Nanobody variants against carbonic anhydrase

This site on carbonic anhydrase asks a binder to handle several kinds of chemistry at once. Acidic side chains lie near arginines, small nonpolar residues and exposed loop backbone, so covering the surface means finding partners for polar groups that would otherwise bond to water. All structures and binding effects here are computed predictions, and none is measured.

Target sequence: METRATCLNCMDGRVQLPVIHWIKENYHVDFVDVITEAGMDSVLAGQEDISEILRSIKVSVNINKSTRLFVVGHFDCRGNPVEEDAHRQQIIAAVKRLKPLWPAQQVAGLWVNKTWAVEVVA

Starting nanobody: QWQLVESGGGLVQAGGSLRLSCTASGFHSKRARMGWYRQTAGNEREWVAFILSNGVSIYADSVKGRFTISRDNAKNTVYLQMNSLKPEDTAVYYCAAFRKGSLDPSWGQGTPVTVSS

Backbone model:
């Protein structure tokens, strides 16, 4: 059975392959659907109107049958220039925001550190 | 055109308080993320405070417990209440608004704060 994950990531090109590879290796999914914004962790945590992102998630979940959602923040994010602890709090807040909207999916938060290693935050 | 107008800066003695305001026009606050940054001479701007969509506020370690960010959506205004000010808080304070699809925030012109010892 082919499995899908949904990755809500910063648009920064440096973070794409590290996160995709990590998700496939650690969660054994066949494909990763990618939805991007500049500073996605900040957008999901801090912006009241995220209707466009929600529409993209609905496509990934309802049509592509994604079973897992990942929220990603990363070191040296120009779209969200805050300290690492603030990034982690935003990732946690974003995960909490998404969980009640998709109760049938697992939702996790990821941090990409300065060595481009992926850490689970929530 | 997005515009951000800061006010409330000035000269204050250590231990004093100031309240900064940032009024936004040309965009709806629900479609933007707003926060406060500051800059000292010779340094890059540093983050100070951010308000999340759930009403929770987050702060840089250097200001936790002393500064409070708040928002009035009806007025499109974000505030920074600064208490127990220290000389190290001396900086130009900037309001920033981040919106979808933009790498660079919209900045106000800045409001100088000087804390004398």
């Amino acid at each position: 059975m082919e499995t899908r994950a949904t990755c809500l990531n910063c648009m920064d090109g440096r973070v794409q392959l590290p996160v995709i590879h990590w998700i496939k290796e650690n969660y054994h999914v066949d494909f990763v659907d990618v939805i991007t914004e500049a500073g996605m962790d900040s957008v999901l945590a801090g912006q009241e109107d995220i209707s466009e992102i929600l529409r993209s998630i609905k496509v990934s979940v309802n049509i592509n049958k994604s079973t897992r959602l990942f929220v990603v923040g990363h070191f040296d994010c120009r779209g969200n220039p805050v300290e690492e602890d603030a990034h982690r709090q935003q990732i946690i807040a974003a995960v909490k925001r998404l969980k009640p909207l998709w109760p049938a999916q697992q939702v996790a938060g990821l941090w990409v550190n300065k060595t481009w290693a992926v850490e689970v935050v929530a | 055109q997005w515009q951000l107008v800061e006010s409330g800066g000035g000269l204050v003695q250590a231990g004093g308080s100031l309240r900064l305001s940032c009024t936004a026009s040309g965009f709806h606050s629900k479609r933007a993320r707003m926060g406060w940054y500051r800059q000292t001479a010779g340094n890059e701007r540093e983050w100070v405070a951010f308000i999340l969509s759930n009403g929770v506020s987050i702060y840089a370690d250097s200001v936790k417990g002393r500064f409070t960010i708040s928002r009035d959506n009806a007025k499109n205004t974000v505030y920074l209440q600064m208490n127990s000010l220290k000389p190290e808080d001396t900086a130009v304070y900037y309001c920033a608004a981040f919106r979808k699809g933009s790498l660079d925030p919209s900045w106000g012109q800045g409001t100088p704060v000087t804390v004398s010892s």

Numbering is sequential along each chain, with no antibody scheme. At the start, binder Arg31, Lys100 and Asp104 form salt bridges to the target, CDR2 rests on target Ala45 and Gly46, and framework aromatics cover the stretch around target Pro81. Each variant is built on and compared with the baseline, the best design so far. All changes are in the binder.

1. Phenylalanine in place of Leu52, tyrosine in place of Lys100 and isoleucine in place of Leu103 have a negative predicted effect. In the baseline, binder Leu52 rests against target Ala45, and binder Lys100 pairs with target Glu37 and Glu52. Tyrosine cannot keep those salt bridges, but the variant has no reliable modelled pose, so the cause is open. The starting design stays.

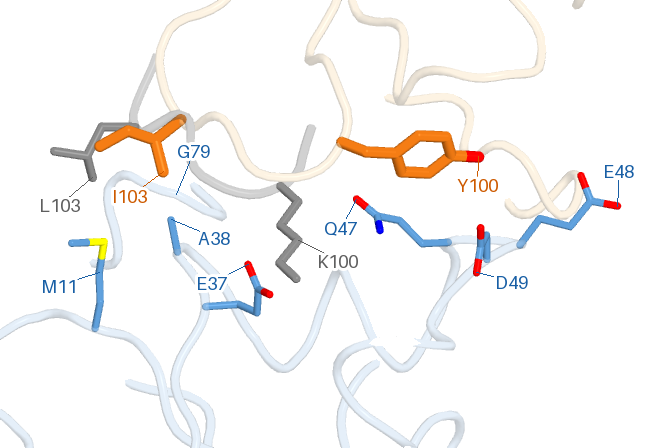
Tyrosine in place of Lys100 and isoleucine in place of Leu103 near target Glu37 and Ala38, with old side chains gray, new ones orange and target residues blue. Each close-up shows one of several predicted models, with close polar atoms joined by dashes; the text counts only contacts that most of the models share.

2. Threonine in place of Ile51, with tyrosine in place of both Lys100 and Leu103, is expected to help. In CDR3, Tyr100 trades the salt bridges for a hydrogen bond to target Glu52 and packing that extends to target Gln47 and Ile53. Binder Tyr103 lies against target Met11, Ala38 and Arg78, where leucine only grazed the surface, while Thr51 in CDR2 has no lasting contact. Broader aromatic coverage is a plausible reason, though no change is isolated. All three enter the baseline.

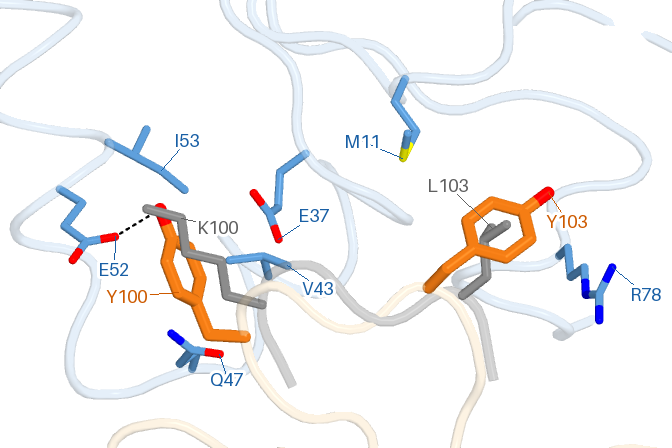
Tyrosines in place of Lys100 and Leu103, with target Met11, Glu37, Glu52 and Arg78.

3. With glutamine in place of Arg33, asparagine in place of Ser53 and proline in place of Tyr100, the predicted effect is strongly negative. Arg33 in CDR1 had hydrogen-bonded to target Ser42 and Gln47, and Ser53 in CDR2 to the backbone of target Ala45. Every binding loop is altered and the variant cannot be placed confidently, so blame cannot be divided.

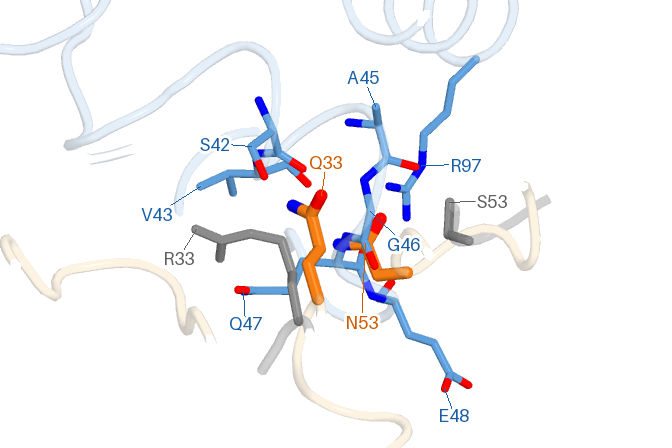
Glutamine in place of Arg33 and asparagine in place of Ser53, laid onto the baseline pose near target Ser42, Ala45 and Gln47.

4. Lysine in place of Ser53, proline in place of Asn54 and asparagine in place of Tyr103 are expected to hurt greatly. No dependable pose emerges. A long side chain followed by proline might distort CDR2 where it bonds to target Ala45, while CDR3 loses the ring that covered target Met11, Ala38 and Arg78.

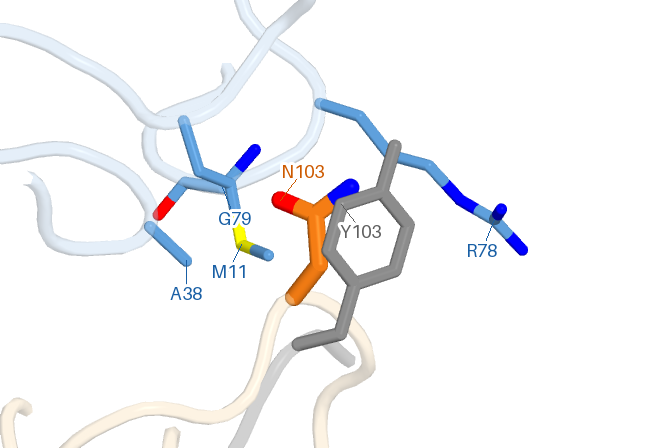
Asparagine in place of Tyr103 beside target Met11, Ala38 and Arg78.

5. Tyrosine in place of Phe50, alone, has a large negative predicted effect. This CDR2 phenylalanine only brushes target Ser42 and Gln90, yet adding a hydroxyl leaves the complex without a trustworthy model. Such light contacts do not explain the loss. Perhaps the hydroxyl lacks room or a hydrogen-bond partner.

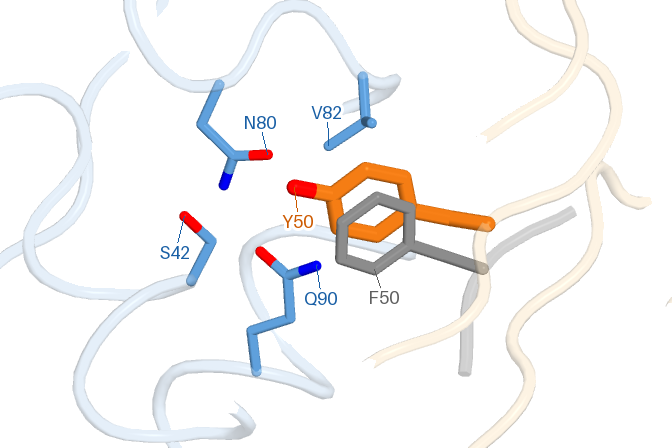
Tyrosine in place of Phe50 among target Ser42, Asn80, Val82 and Gln90.

6. Arginine in place of Lys30, phenylalanine in place of Leu52 and proline in place of Tyr100 are expected to hurt badly. Lys30 in CDR1 had bonded through its backbone to target Glu48 and Asp49, which arginine could also do. Proline, however, cannot reproduce tyrosine's bond to target Glu52. With the pose uncertain, the contributions cannot be separated.

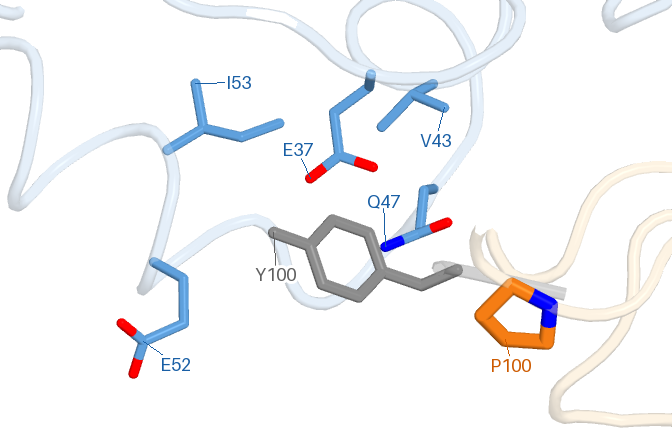
Proline in place of Tyr100 near target Glu37, Gln47, Glu52 and Ile53.

7. For glycine in place of Ser53, the predicted effect is negative. The serine hydrogen-bonds to the backbone of target Ala45 and sits against target Gly46, whereas glycine keeps only a faint touch on each. Even the bond between the main chains disappears, suggesting that serine also holds CDR2 in shape. The baseline keeps Ser53.

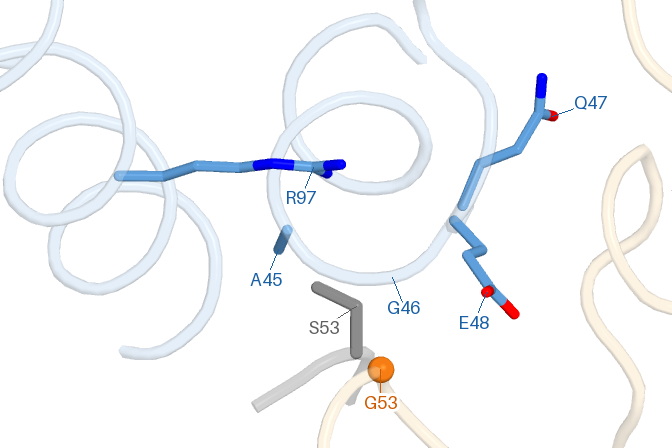
Glycine in place of Ser53 next to target Ala45 and Gly46.

8. This variant carries arginine in place of Lys30, tyrosine in place of Arg31 and asparagine in place of Arg33, and the predicted effect is sharply negative. Binder Arg31 had formed salt bridges with target Asp49 and Glu52, and binder Arg33 had reached target Ser42 and Gln47. Losing charge and reach in CDR1 may be responsible, although the new contacts cannot be modelled reliably.

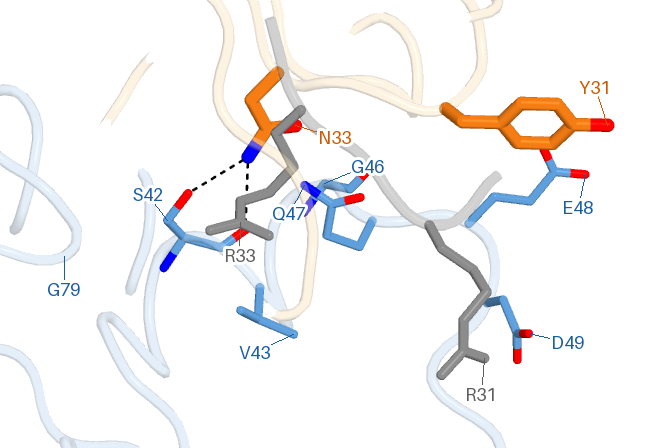
Asparagine in place of Arg33 and tyrosine in place of Arg31, with target Ser42, Gln47 and Asp49.

9. Glutamine in place of Arg33, phenylalanine in place of Leu52 and proline in place of Tyr100 are expected to hurt severely. In the baseline, binder Arg33 and Tyr100 both lean on target Gln47, so shorter replacements could uncover that patch. No credible pose is available to check this.

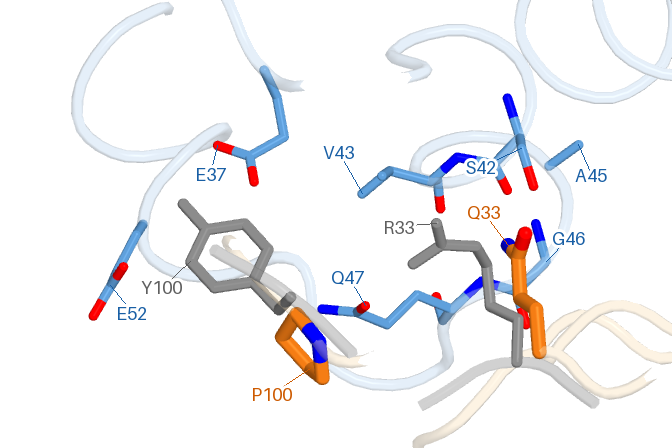
Glutamine in place of Arg33 and proline in place of Tyr100, laid onto the baseline pose near target Ser42, Gln47 and Glu52.

10. Asparagine in place of Tyr103, now by itself, has a strongly negative predicted effect. The packing against target Met11, Ala38 and Arg78 gives way to an unresolved pose. A short polar amide probably cannot cover methionine, alanine and the arginine stem as a broad ring does. This change could suffice to explain variant 4.

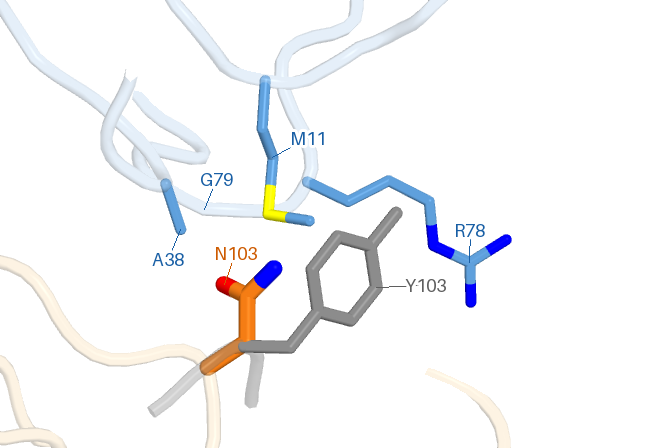
Asparagine in place of Tyr103 facing target Met11, Ala38, Arg78 and Gly79.

11. On its own, phenylalanine in place of Leu52 is expected to hurt greatly. Leucine fits against target Ala45, while the variant finds no convincing placement. Both side chains are nonpolar, so the likelier difficulty is accommodating a larger, rigid ring in this baseline's arrangement of loops.

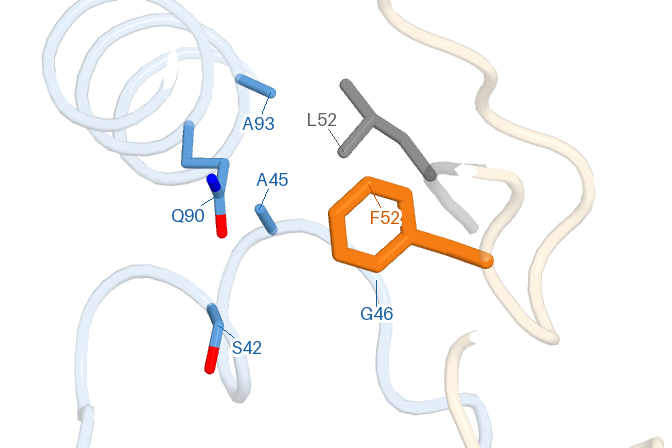
Phenylalanine in place of Leu52 near target Ala45, Gly46 and Gln90.

12. Valine in place of Asn54 gives a negative predicted effect. The asparagine skims target Ala93 and the valine skims target Ala45, so contacts offer little explanation. A branched side chain may suit this CDR2 turn less well, since asparagine tolerates backbone angles that valine resists.

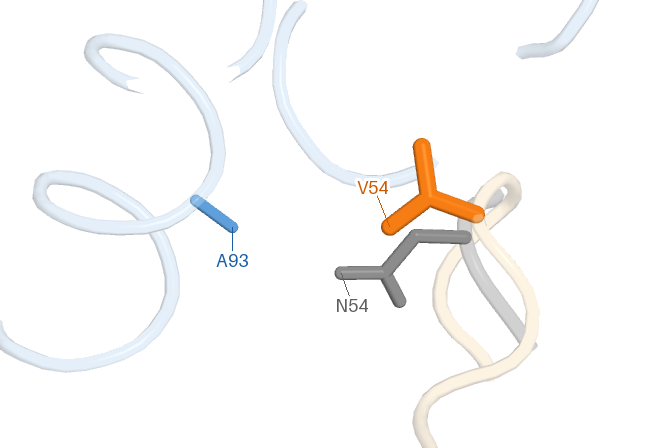
Valine in place of Asn54, with target Ala93.

13. With arginine in place of Lys30, the predicted effect is about neutral. The backbone bonds to target Glu48 and Asp49 persist, and arginine adds a salt bridge to that same glutamate. The ion pair may only repay the cost of shedding water and ordering a flexible side chain. The baseline remains variant 2.

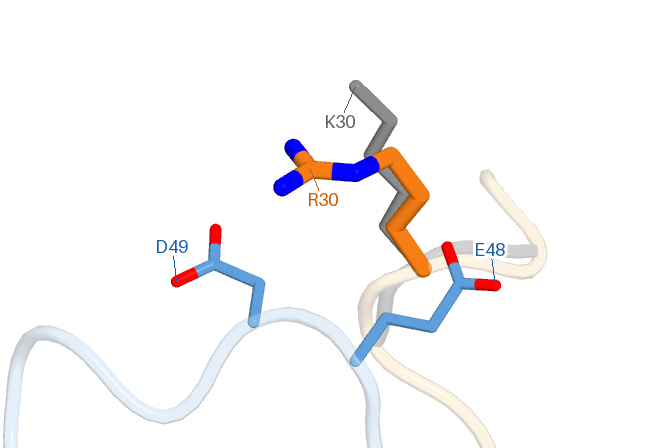
Arginine in place of Lys30 beside target Glu48 and Asp49.

14. Lysine in place of Arg31, proline in place of Tyr100 and lysine in place of Ser102 are expected to hurt badly. Binder position 31 keeps the charge that paired with target Asp49 and Glu52, and binder Ser102 had hardly met target Glu37 and Ala38. The new pose is unreliable. Every variant with Pro100 fares very poorly, which casts suspicion on it, but it always comes with other changes.

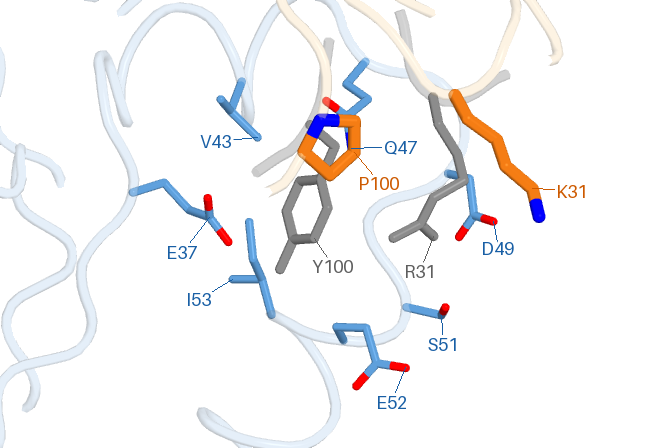
Proline in place of Tyr100 and lysine in place of Arg31 near target Glu37, Asp49 and Glu52.

15. Phenylalanine in place of Leu52, asparagine in place of Phe98 and arginine in place of Pro105 have a positive predicted effect. The pose shifts, and binder Phe52 spans target Ala45, Gly46 and Gln90. In CDR3, Asn98 largely gives up the old ring's packing on target Gly79 and Pro81, while Arg105 takes up contact with that target proline. Binder Arg33 gains a hydrogen bond to target Asn80, and binder Ser53 a backbone bond to target Gly46, as CDR1 loosens from target Glu48 and Asp49. The shift may make room for the ring that hurts in variant 11. All three changes are carried forward.

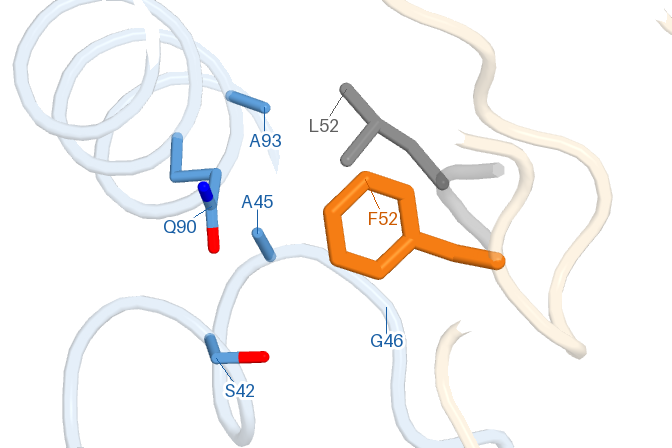
Phenylalanine in place of Leu52 among target Ser42, Ala45, Gly46 and Gln90.

16. Tyrosine in place of Phe50, arginine in place of Ser102 and isoleucine in place of Tyr103 are expected to hurt severely. Binder Tyr50 keeps target Val82 but loses target Ala86, and binder Arg102 scarcely reaches target Gly79. Binder Ile103 holds target Arg78 but lets go of target Ala38 and Gly79. Thinner packing in both loops probably contributes, despite a regained bond from binder Arg33 to target Ser42.

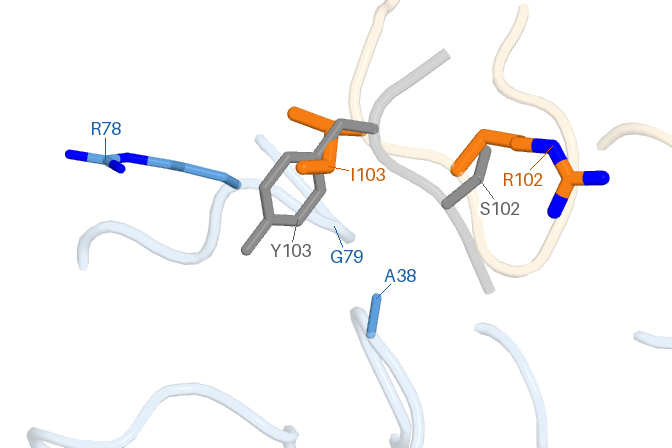
Isoleucine in place of Tyr103 and arginine in place of Ser102, with target Ala38, Arg78 and Gly79.

17. For arginine in place of Lys30, tyrosine in place of Phe50 and glycine in place of Ser53, the predicted effect is strongly negative. In the baseline, binder Phe50 rests on target Val82 and Ala86, and binder Ser53 bonds to the backbone of target Gly46 and Glu48. The variant's placement is uncertain, but earlier single changes point to positions 50 and 53 more than 30.

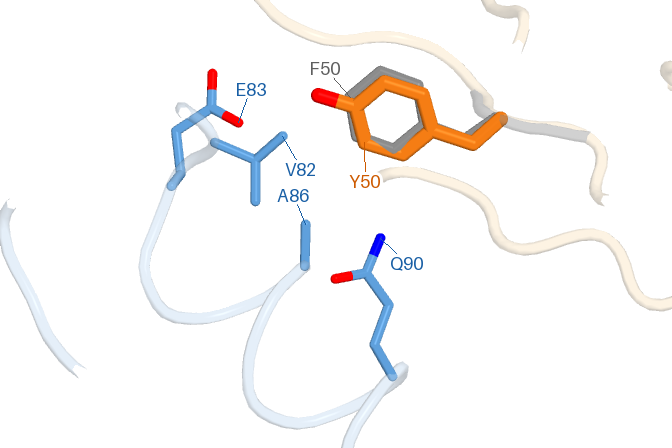
Tyrosine in place of Phe50 near target Val82, Glu83, Ala86 and Gln90.

18. Glycine in place of Asp104 is expected to help. This CDR3 aspartate, originally paired with target Arg78, has no persistent contact in the current baseline. Glycine only grazes that arginine, and binder Phe50 slips off target Ala86, so contacts do not account for the gain. Removing an unpaired charge or freeing the backbone may ease the loop. This variant becomes the baseline.

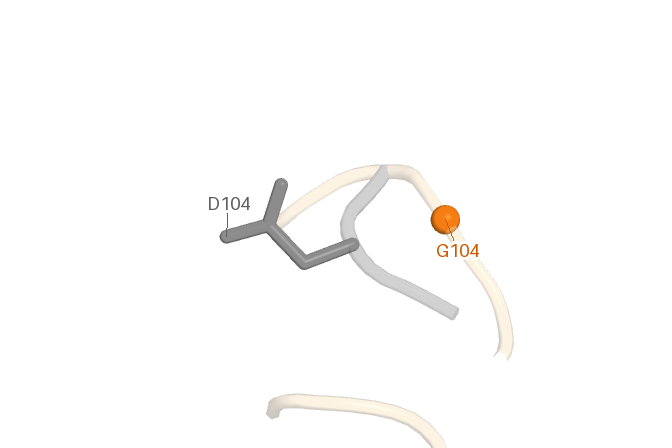
Glycine in place of Asp104, with no target residue close enough to be drawn.

19. Tyrosine in place of Phe50 on this baseline has a large negative predicted effect. Either ring meets target Val82. Elsewhere, binder Trp47 loses its hydrogen bond to target Asp85, and binder Asp61 comes close to that same negative charge. The hydroxyl may nudge the framework into a poorer fit, outweighing a bond gained between binder Arg33 and target Ser42. Phe50 stays.

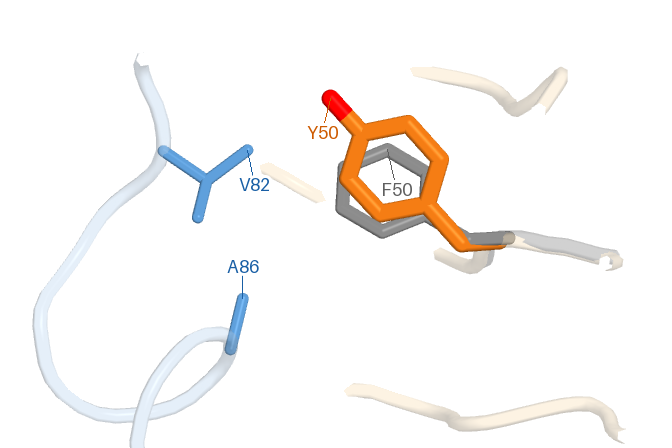
Tyrosine in place of Phe50 beside target Val82 and Ala86.

The best design is variant 18, which differs from the start by Thr51, Phe52, Asn98, Tyr100, Tyr103, Gly104 and Arg105. Their combined predicted effect is strongly positive, although the modelled interface is only moderately confident.

Final nanobody: QWQLVESGGGLVQAGGSLRLSCTASGFHSKRARMGWYRQTAGNEREWVAFTFSNGVSIYADSVKGRFTISRDNAKNTVYLQMNSLKPEDTAVYYCAANRYGSYGRSWGQGTPVTVSS

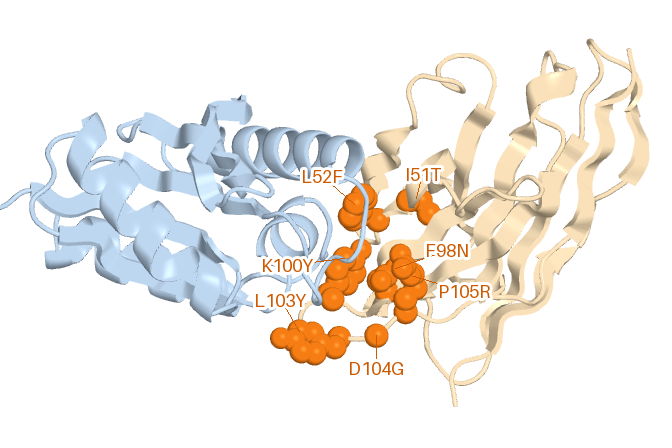
The whole final complex, with the target pale blue, the binder pale orange and side chains that differ from the start as orange spheres.

Against this target, the predictions favor aromatic coverage combined with hydrogen bonds to exposed backbone. In CDR3, that means Tyr103 over target Ala38, Arg78 and Gly79 and, on evidence from combined changes only, Tyr100 against target Val43, Gly46 and Gln47. In CDR2, they favor Phe50 against target Val82, with small polar Ser53 and Asn54 bonding to the backbone around target Gly46. Binder Arg33 reaches target Asn80, while binder Trp47 and Ile58, never varied, cover the target helix from Asp85 to Gln90. Binder Phe52 is favored only alongside Asn98 and Arg105, and glycine suits position 104 once its salt bridge is gone.

The predictions argue against a hydroxyl on the binder's ring at 50, glycine at 53, valine at 54 and asparagine at 103, and less directly against proline at 100 or a shorter residue at 33. An added salt bridge at binder position 30 brings no expected gain by itself.